The target is an SseB protein N-terminal domain-containing protein from Sterolibacterium.

Target sequence: MTLADYIAQPPSSGETGLALQPFLDTPVYFNQPPENRAQTLTSSADVDWPLEAKRIGELVTLVFYTDPAHRRLEQPCATLPLRECLQISFDFPGADAIALVNPDMRWKSFRKEDFERLLNAVPGGGYR

Starting nanobody: QVQLQESGGGLVQAGGSLRLSCAASGNTSNILIMGWYRQAPGKEREFVASIFRVGIAMYADSVKGRFTISRDNAKNTVYLQMNSLKPEDTAVYYCAVIHYTVEDGLTSTKYWGQGTQVTVSS

Co-folded model of the target and the binder:
């Protein structure tokens, strides 16, 4: 079962970030700031690095895509293993969650507390 | 506000090495991303490398394998080790940081240094 197959499944009660463990080395994709795409920069205090974010209910949610051809990705997009995207997202003080989005726009979200245990359970973390 | 001071630029022969440093001062408690960009005469400023606070780095394809970015979070300093330098690496190198400054979202401010010249002679 691929990450995209998992994301396409219906929501289940009590779903946790531990379900992502098989996919930690799977690449995911996200939008970069314009200056990383060789554009002219015009100020010393510009628009921030956009990890793309949406407010979903009360939660500020960082957005990652499962397919590099996703229509919402501006090219060239960034890519990192899911593990690293979770580590970065957990460190962002203003973010509450992440979303993983398929090309057909089906998606799942995971709160920081949901994937924190996963990050502690991986190699170097000492958690089972 | 955040102030950035680059150092370590200069003239070097092709195949040589340089190490750039950039120290951040002022309100440094939430510097999430530090990075390096460069601009050659007549060209657009381009991304070179960035590093997240958690130590995860990203590189432009043109420098991958030759350049290494690192940061010391205690000193709020980012470094760029540049090895196997080529004449096409000649540029003004700019330090940049992304500072998280607003509680209600991912609103942040990018700050730029004034740049340091790197010249690679053949």

Every structure and binding outcome here comes from computation rather than experiment.

Step 1 is Y100V, and against the target this variant is predicted to perform better than the starting nanobody. The binder's Tyr100, in CDR3, rests against target Pro93 and Gly94, while the smaller valine keeps only Pro93. The ring seems dispensable, though the contacts don't explain the gain. This becomes the working design.

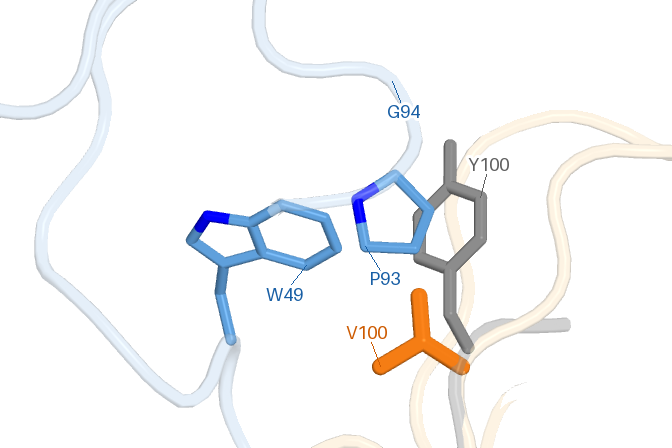
Y100V beside target Trp49, Pro93 and Gly94, with the old side chain gray, the new one orange and target residues blue. Only one of the repeated predictions is pictured each time, with dashes for its possible hydrogen bonds; the text counts only contacts that most of the models share.

Step 2 tests N30Y+T109M, which is predicted to bind less strongly than the working design. In CDR1, Tyr30 leans on target Pro93, which asparagine only grazed, and Met109 in CDR3 reaches target Ala45. However, binder Leu32 loses Pro93, and binder Arg53 loses its hydrogen bond to the target Asp91 backbone. Those losses may outweigh the added packing.

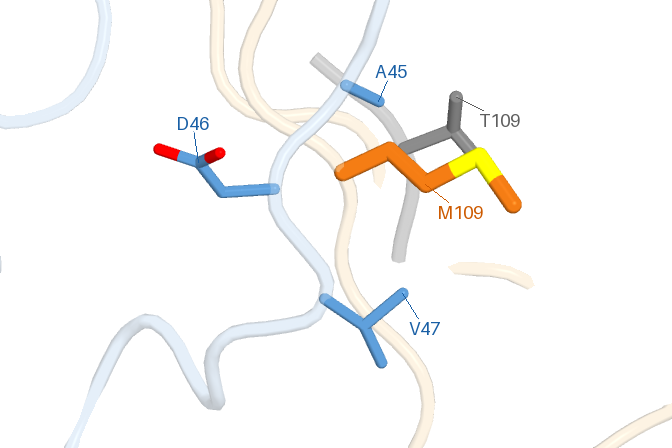
T109M near target Ala45, Asp46 and Val47.

Step 3, V54G, is one to drop, with far worse predicted binding. Val54 in CDR2 sits against Ile88 and Asp91 on a target helix, and with glycine no reliable binding mode emerges. Removing the side chain probably costs hydrophobic contact and loosens the loop.

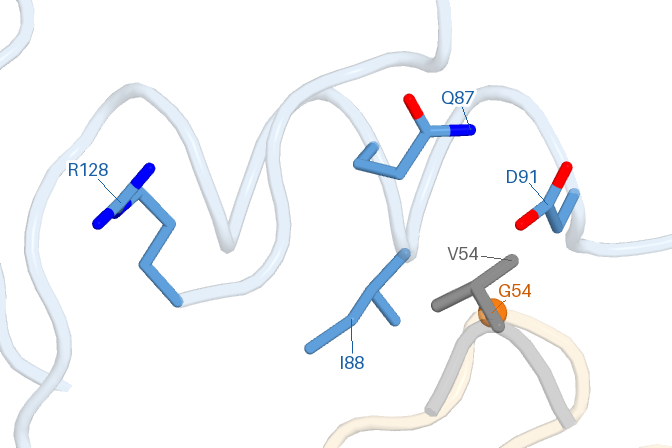
V54G near target Gln87, Ile88 and Asp91.

In step 4, V54R+V100F+L106G is predicted to bind far worse. Besides replacing Val54 with a long, charged residue, it enlarges Val100 beside target Pro93 and removes the CDR3 leucine that touches target Trp49 and Gly94. The binder cannot be placed with confidence, so the damage is hard to apportion.

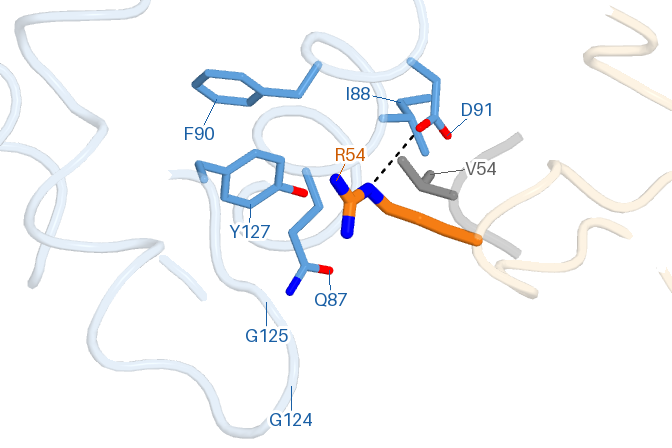
V54R near target Gln87, Ile88, Phe90 and Asp91.

Step 5, S50N+S108Y+K110R, performs better against the target than the working design in the prediction. In CDR3, Ser108 offered a hydrogen bond to the target Asp48 backbone. Tyr108 instead nestles among target Val47, Trp49, Pro50 and Phe92 and hydrogen bonds to the Pro93 backbone. Binder Asn50 only brushes target Gln32, much as serine brushed Asn36, and Arg110 gives up the lysine's salt bridge to target Glu35.

The nanobody also shifts, losing framework contacts with target Asn36 and gaining others, including binder Met58 with target Leu80. An aromatic ring in a nonpolar patch is a plausible reason for the gain, but it isn't tested alone. All three mutations carry forward.

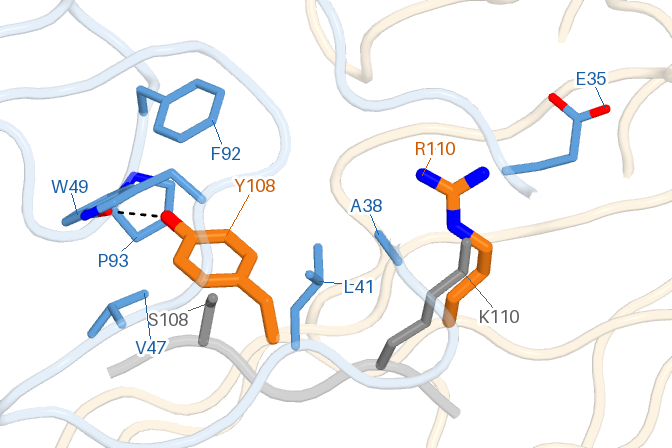
S108Y+K110R near target Glu35, Val47, Trp49, Phe92 and Pro93.

For step 6, F52L+R53L+L106G, computed binding is far weaker than the working design's, with no dependable pose. In CDR2, the mutations remove the Phe52 ring from target Ile88 and the Arg53 salt bridge and hydrogen bond from target Asp91. Leu106 is also no longer there to cover target Trp49 and Pro93. Any of these could matter.

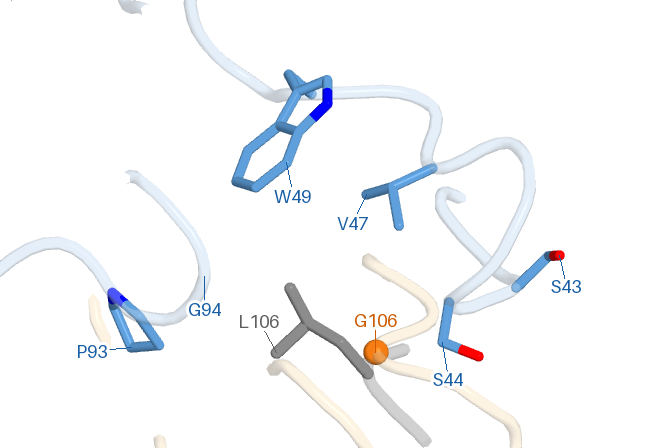
L106G overlaid on the earlier pose, near target Val47, Trp49, Pro93 and Gly94.

Step 7, M58L+T109L, is a keeper, predicted to bind better. Leu58 in CDR2 meets the same target residues as methionine (Phe30, Ala78 and Leu80), and binder position 109 has no lasting contact before or after. The less flexible leucine may suit that greasy patch, but the contacts don't settle it. Both mutations join the working design.

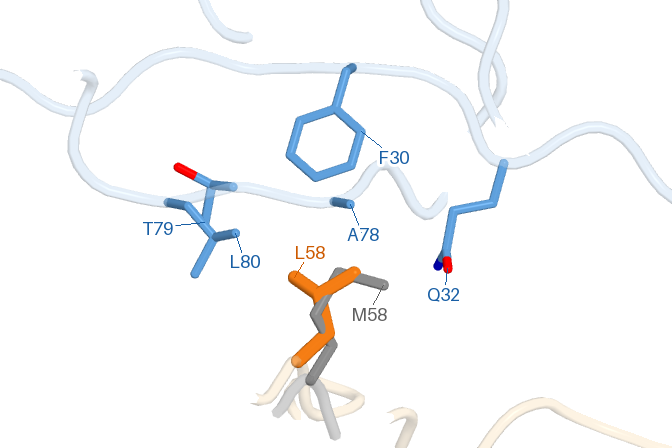
M58L near target Phe30, Ala78 and Leu80.

In step 8, F52R+L58Y+Y108K binds far worse in the model, which finds no convincing complex. Positive charges replace Phe52, against target Leu51 and Ile88, and Tyr108, in the target's Trp49 patch, while binder position 58 grows bulkier. Burying charge on nonpolar surfaces is a likely cost.

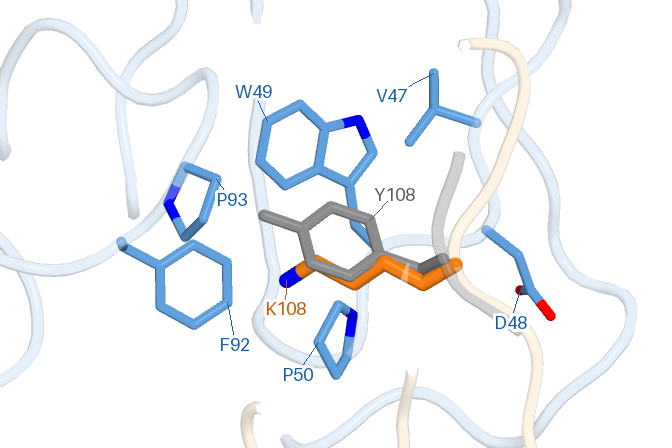
Y108K overlaid on the earlier pose, near target Val47, Trp49, Pro50 and Phe92.

Step 9 is I56L, expected to perform far worse against the target than the working design. Ile56 in CDR2 fits against target Leu80, Glu84, Gln87 and Ile88, and the leucine variant has no trustworthy pose. The two residues match in size and differ in branching, which suggests that shape matters here as well as hydrophobicity.

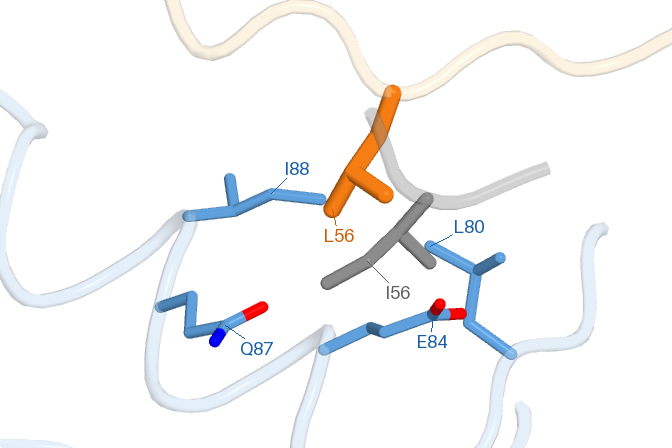
I56L near target Leu80, Glu84, Gln87 and Ile88.

Step 10 assesses V100E+L106M, whose modelled binding is far weaker. Glu100 hardly reaches target Pro93, and Met106 keeps target Trp49 but loses the leucine's hold on Val47, Pro93 and Gly94. The binder moves, and its Leu32 packing and Tyr108 hydrogen bond at Pro93 go too. This target loop seems to prefer nonpolar neighbors at the mutated positions.

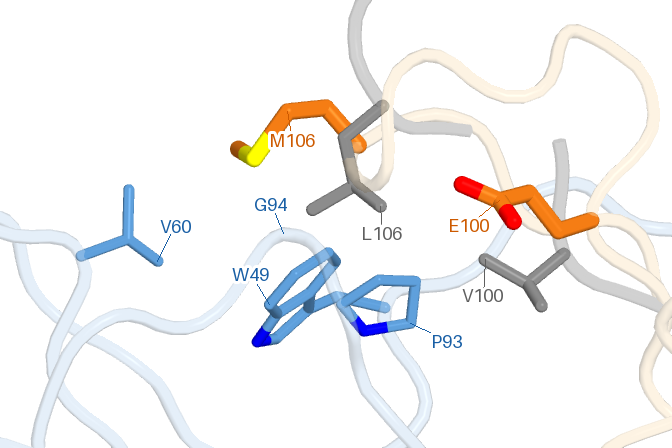
V100E+L106M near target Trp49, Pro93 and Gly94, with the old binder overlaid on the new pose.

Step 11, I56R+L58K, gets dropped, as predicted binding is far worse. Both original side chains touch target Leu80, within the hydrophobic surface spanning Phe30 and Ile88. Long cations are presumably a poor match for it, though there is no credible pose to inspect.

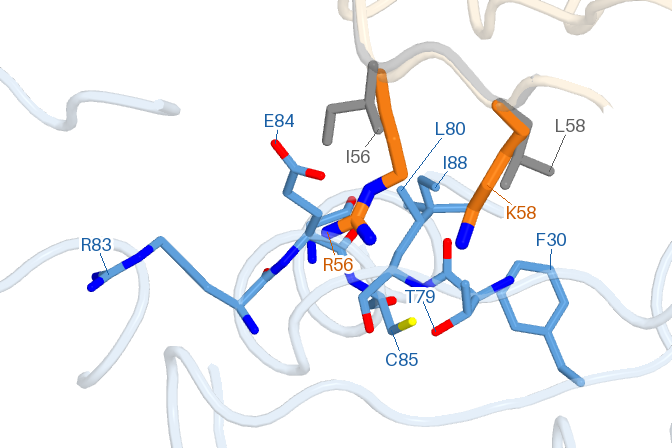
I56R+L58K overlaid on the earlier pose, near target Phe30, Leu80, Glu84 and Ile88.

In step 12, V54T+R110S is predicted to bind worse. Thr54, shaped like valine but polar, keeps target Asp91 and loses Ile88. In the current working design, Arg110 hydrogen bonds to the target Pro33 backbone, lies along Glu35 and forms a salt bridge with Asp48. The short serine merely skims target Asn36 to Ala38, and binder Asn50 loses its hydrogen bond to target Gln32. Either mutation could be responsible.

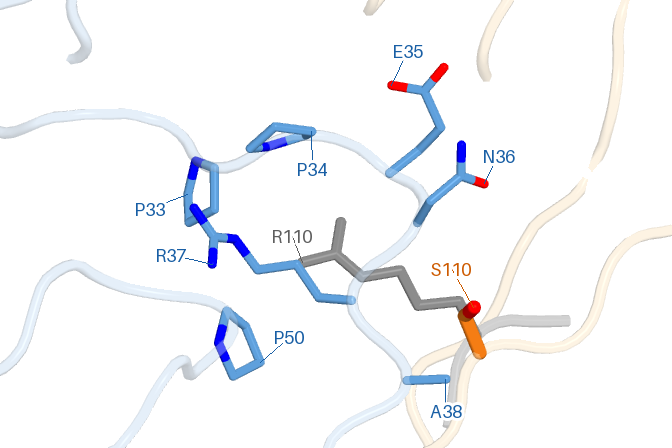
R110S near target Pro33, Glu35, Asn36, Arg37 and Ala38.

With step 13, F52V+I56S+L58D, computed performance against the target falls far below the working design's. The CDR2 side chains covering target Phe30, Leu51, Leu80 and Ile88 become smaller, polar or charged. No clear binding mode remains, probably because so much hydrophobic contact goes at once.

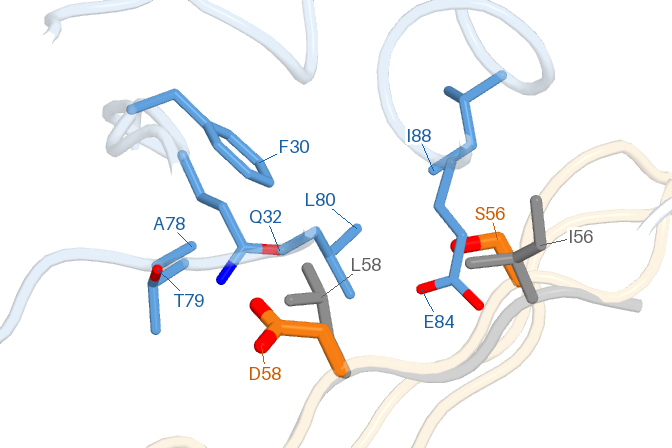
I56S+L58D overlaid on the earlier pose, near target Phe30, Ala78, Leu80 and Ile88.

Step 14 tests L58F+E103G+R110K, which is expected to bind far less strongly. Phe58 retains target Ala78 and Leu80 but loses Phe30, and Lys110 trades the arginine's interactions for a glancing touch on target Ser43. Binder position 103 makes no stable contact either way. The pose changes, taking binder Leu106 and Tyr108 off target Val47, and no single mutation can be blamed.

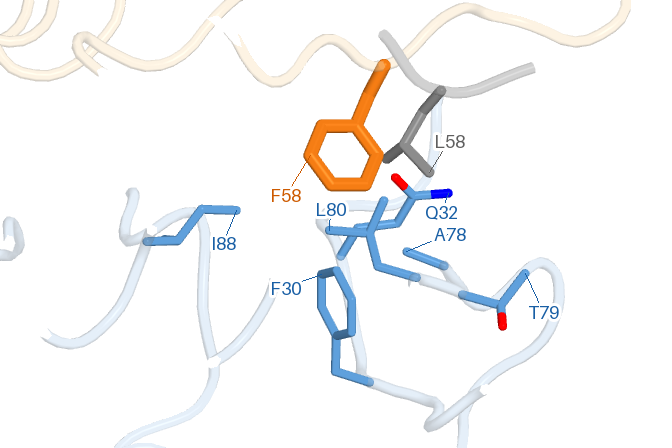
L58F near target Phe30, Ala78 and Leu80.

Step 15, N30S+Y108S+R110K, is a discard, with worse modelled binding. Ser108 regains the target Asp48 backbone hydrogen bond but covers only Trp49 of the tyrosine's patch. Lys110 keeps just target Glu35, and binder position 30 stays out of steady contact as the nanobody repositions. This supports Tyr108 and Arg110 as a pair without separating them.

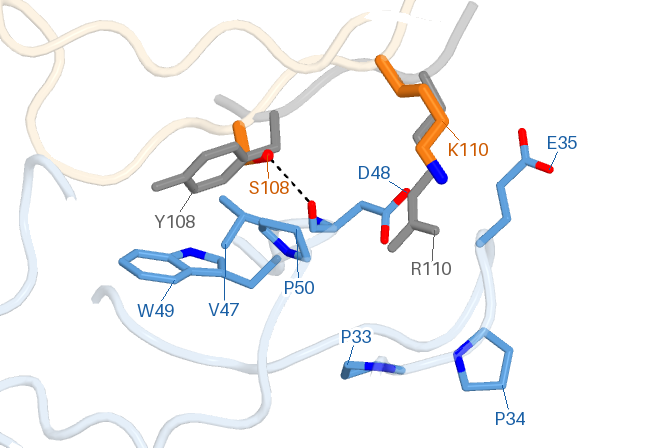
Y108S+R110K near target Pro33, Glu35, Asp48 and Trp49.

In step 16, I33V+I56Y is predicted to bind far worse. Val33 in CDR1 preserves the isoleucine's contact with target Pro50. Tyr56 gains a hydrogen bond to target Gln87 but leaves Leu80, and the binder shifts, losing Arg53's packing against target Asp91 among other contacts. Together with I56L, this points to a tight shape requirement at position 56.

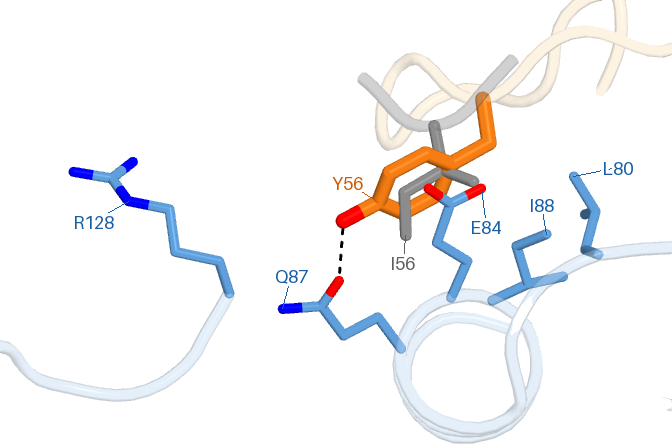
I56Y near target Leu80, Glu84, Gln87 and Ile88.

Step 17 is V54Y, predicted to perform far worse against the target than the working design. A large ring replaces the valine next to target Ile88 and Asp91, and no reliable pose results. Since glycine also fares badly, the site probably needs a compact side chain that just fills it.

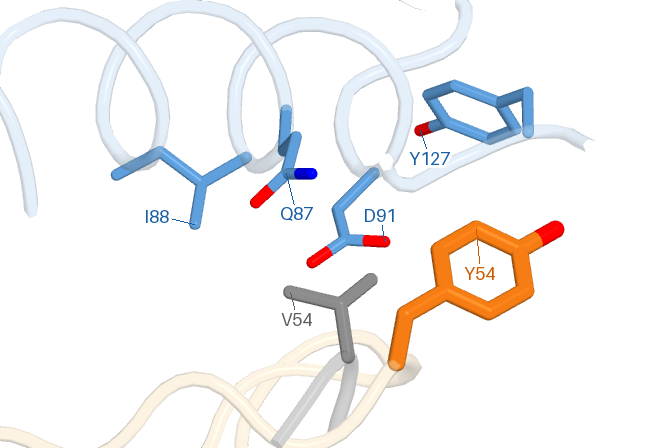
V54Y near target Gln87, Ile88, Asp91 and Tyr127.

The best design overall is the one from step 7, carrying S50N+M58L+Y100V+S108Y+T109L+K110R. It is predicted to bind far better than the start, with a confidently modelled interface.

Final sequence: QVQLQESGGGLVQAGGSLRLSCAASGNTSNILIMGWYRQAPGKEREFVANIFRVGIALYADSVKGRFTISRDNAKNTVYLQMNSLKPEDTAVYYCAVIHVTVEDGLTYLRYWGQGTQVTVSS

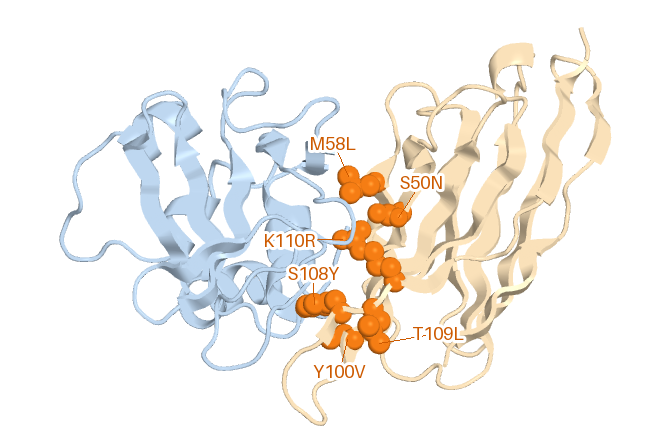
The whole final complex, with the target pale blue, the binder pale orange and side chains that differ from the start as orange spheres.

For this target, the predictions favor a closely fitted, hydrophobic CDR2: aromatic Phe52, compact Val54, beta-branched Ile56 and aliphatic Leu58 over the surface around target Phe30, Leu80 and Ile88. Next to them, binder Arg53 supplies a positive charge for target Asp91.

In CDR3 they favor a small nonpolar residue at 100, leucine at 106 and tyrosine at 108, covering the target loops around Trp49 and Pro93 with help from binder Leu32 and Ile33. Binder Arg110 and Asn50 add polar links to target Asp48, Pro33 and Gln32.

They argue against glycine or bulk at binder position 54 and against even a conservative swap at 56. Charge at the hydrophobic positions, and trimming Leu106, Tyr108 or Arg110, also look best avoided, though that evidence comes only from combined mutations.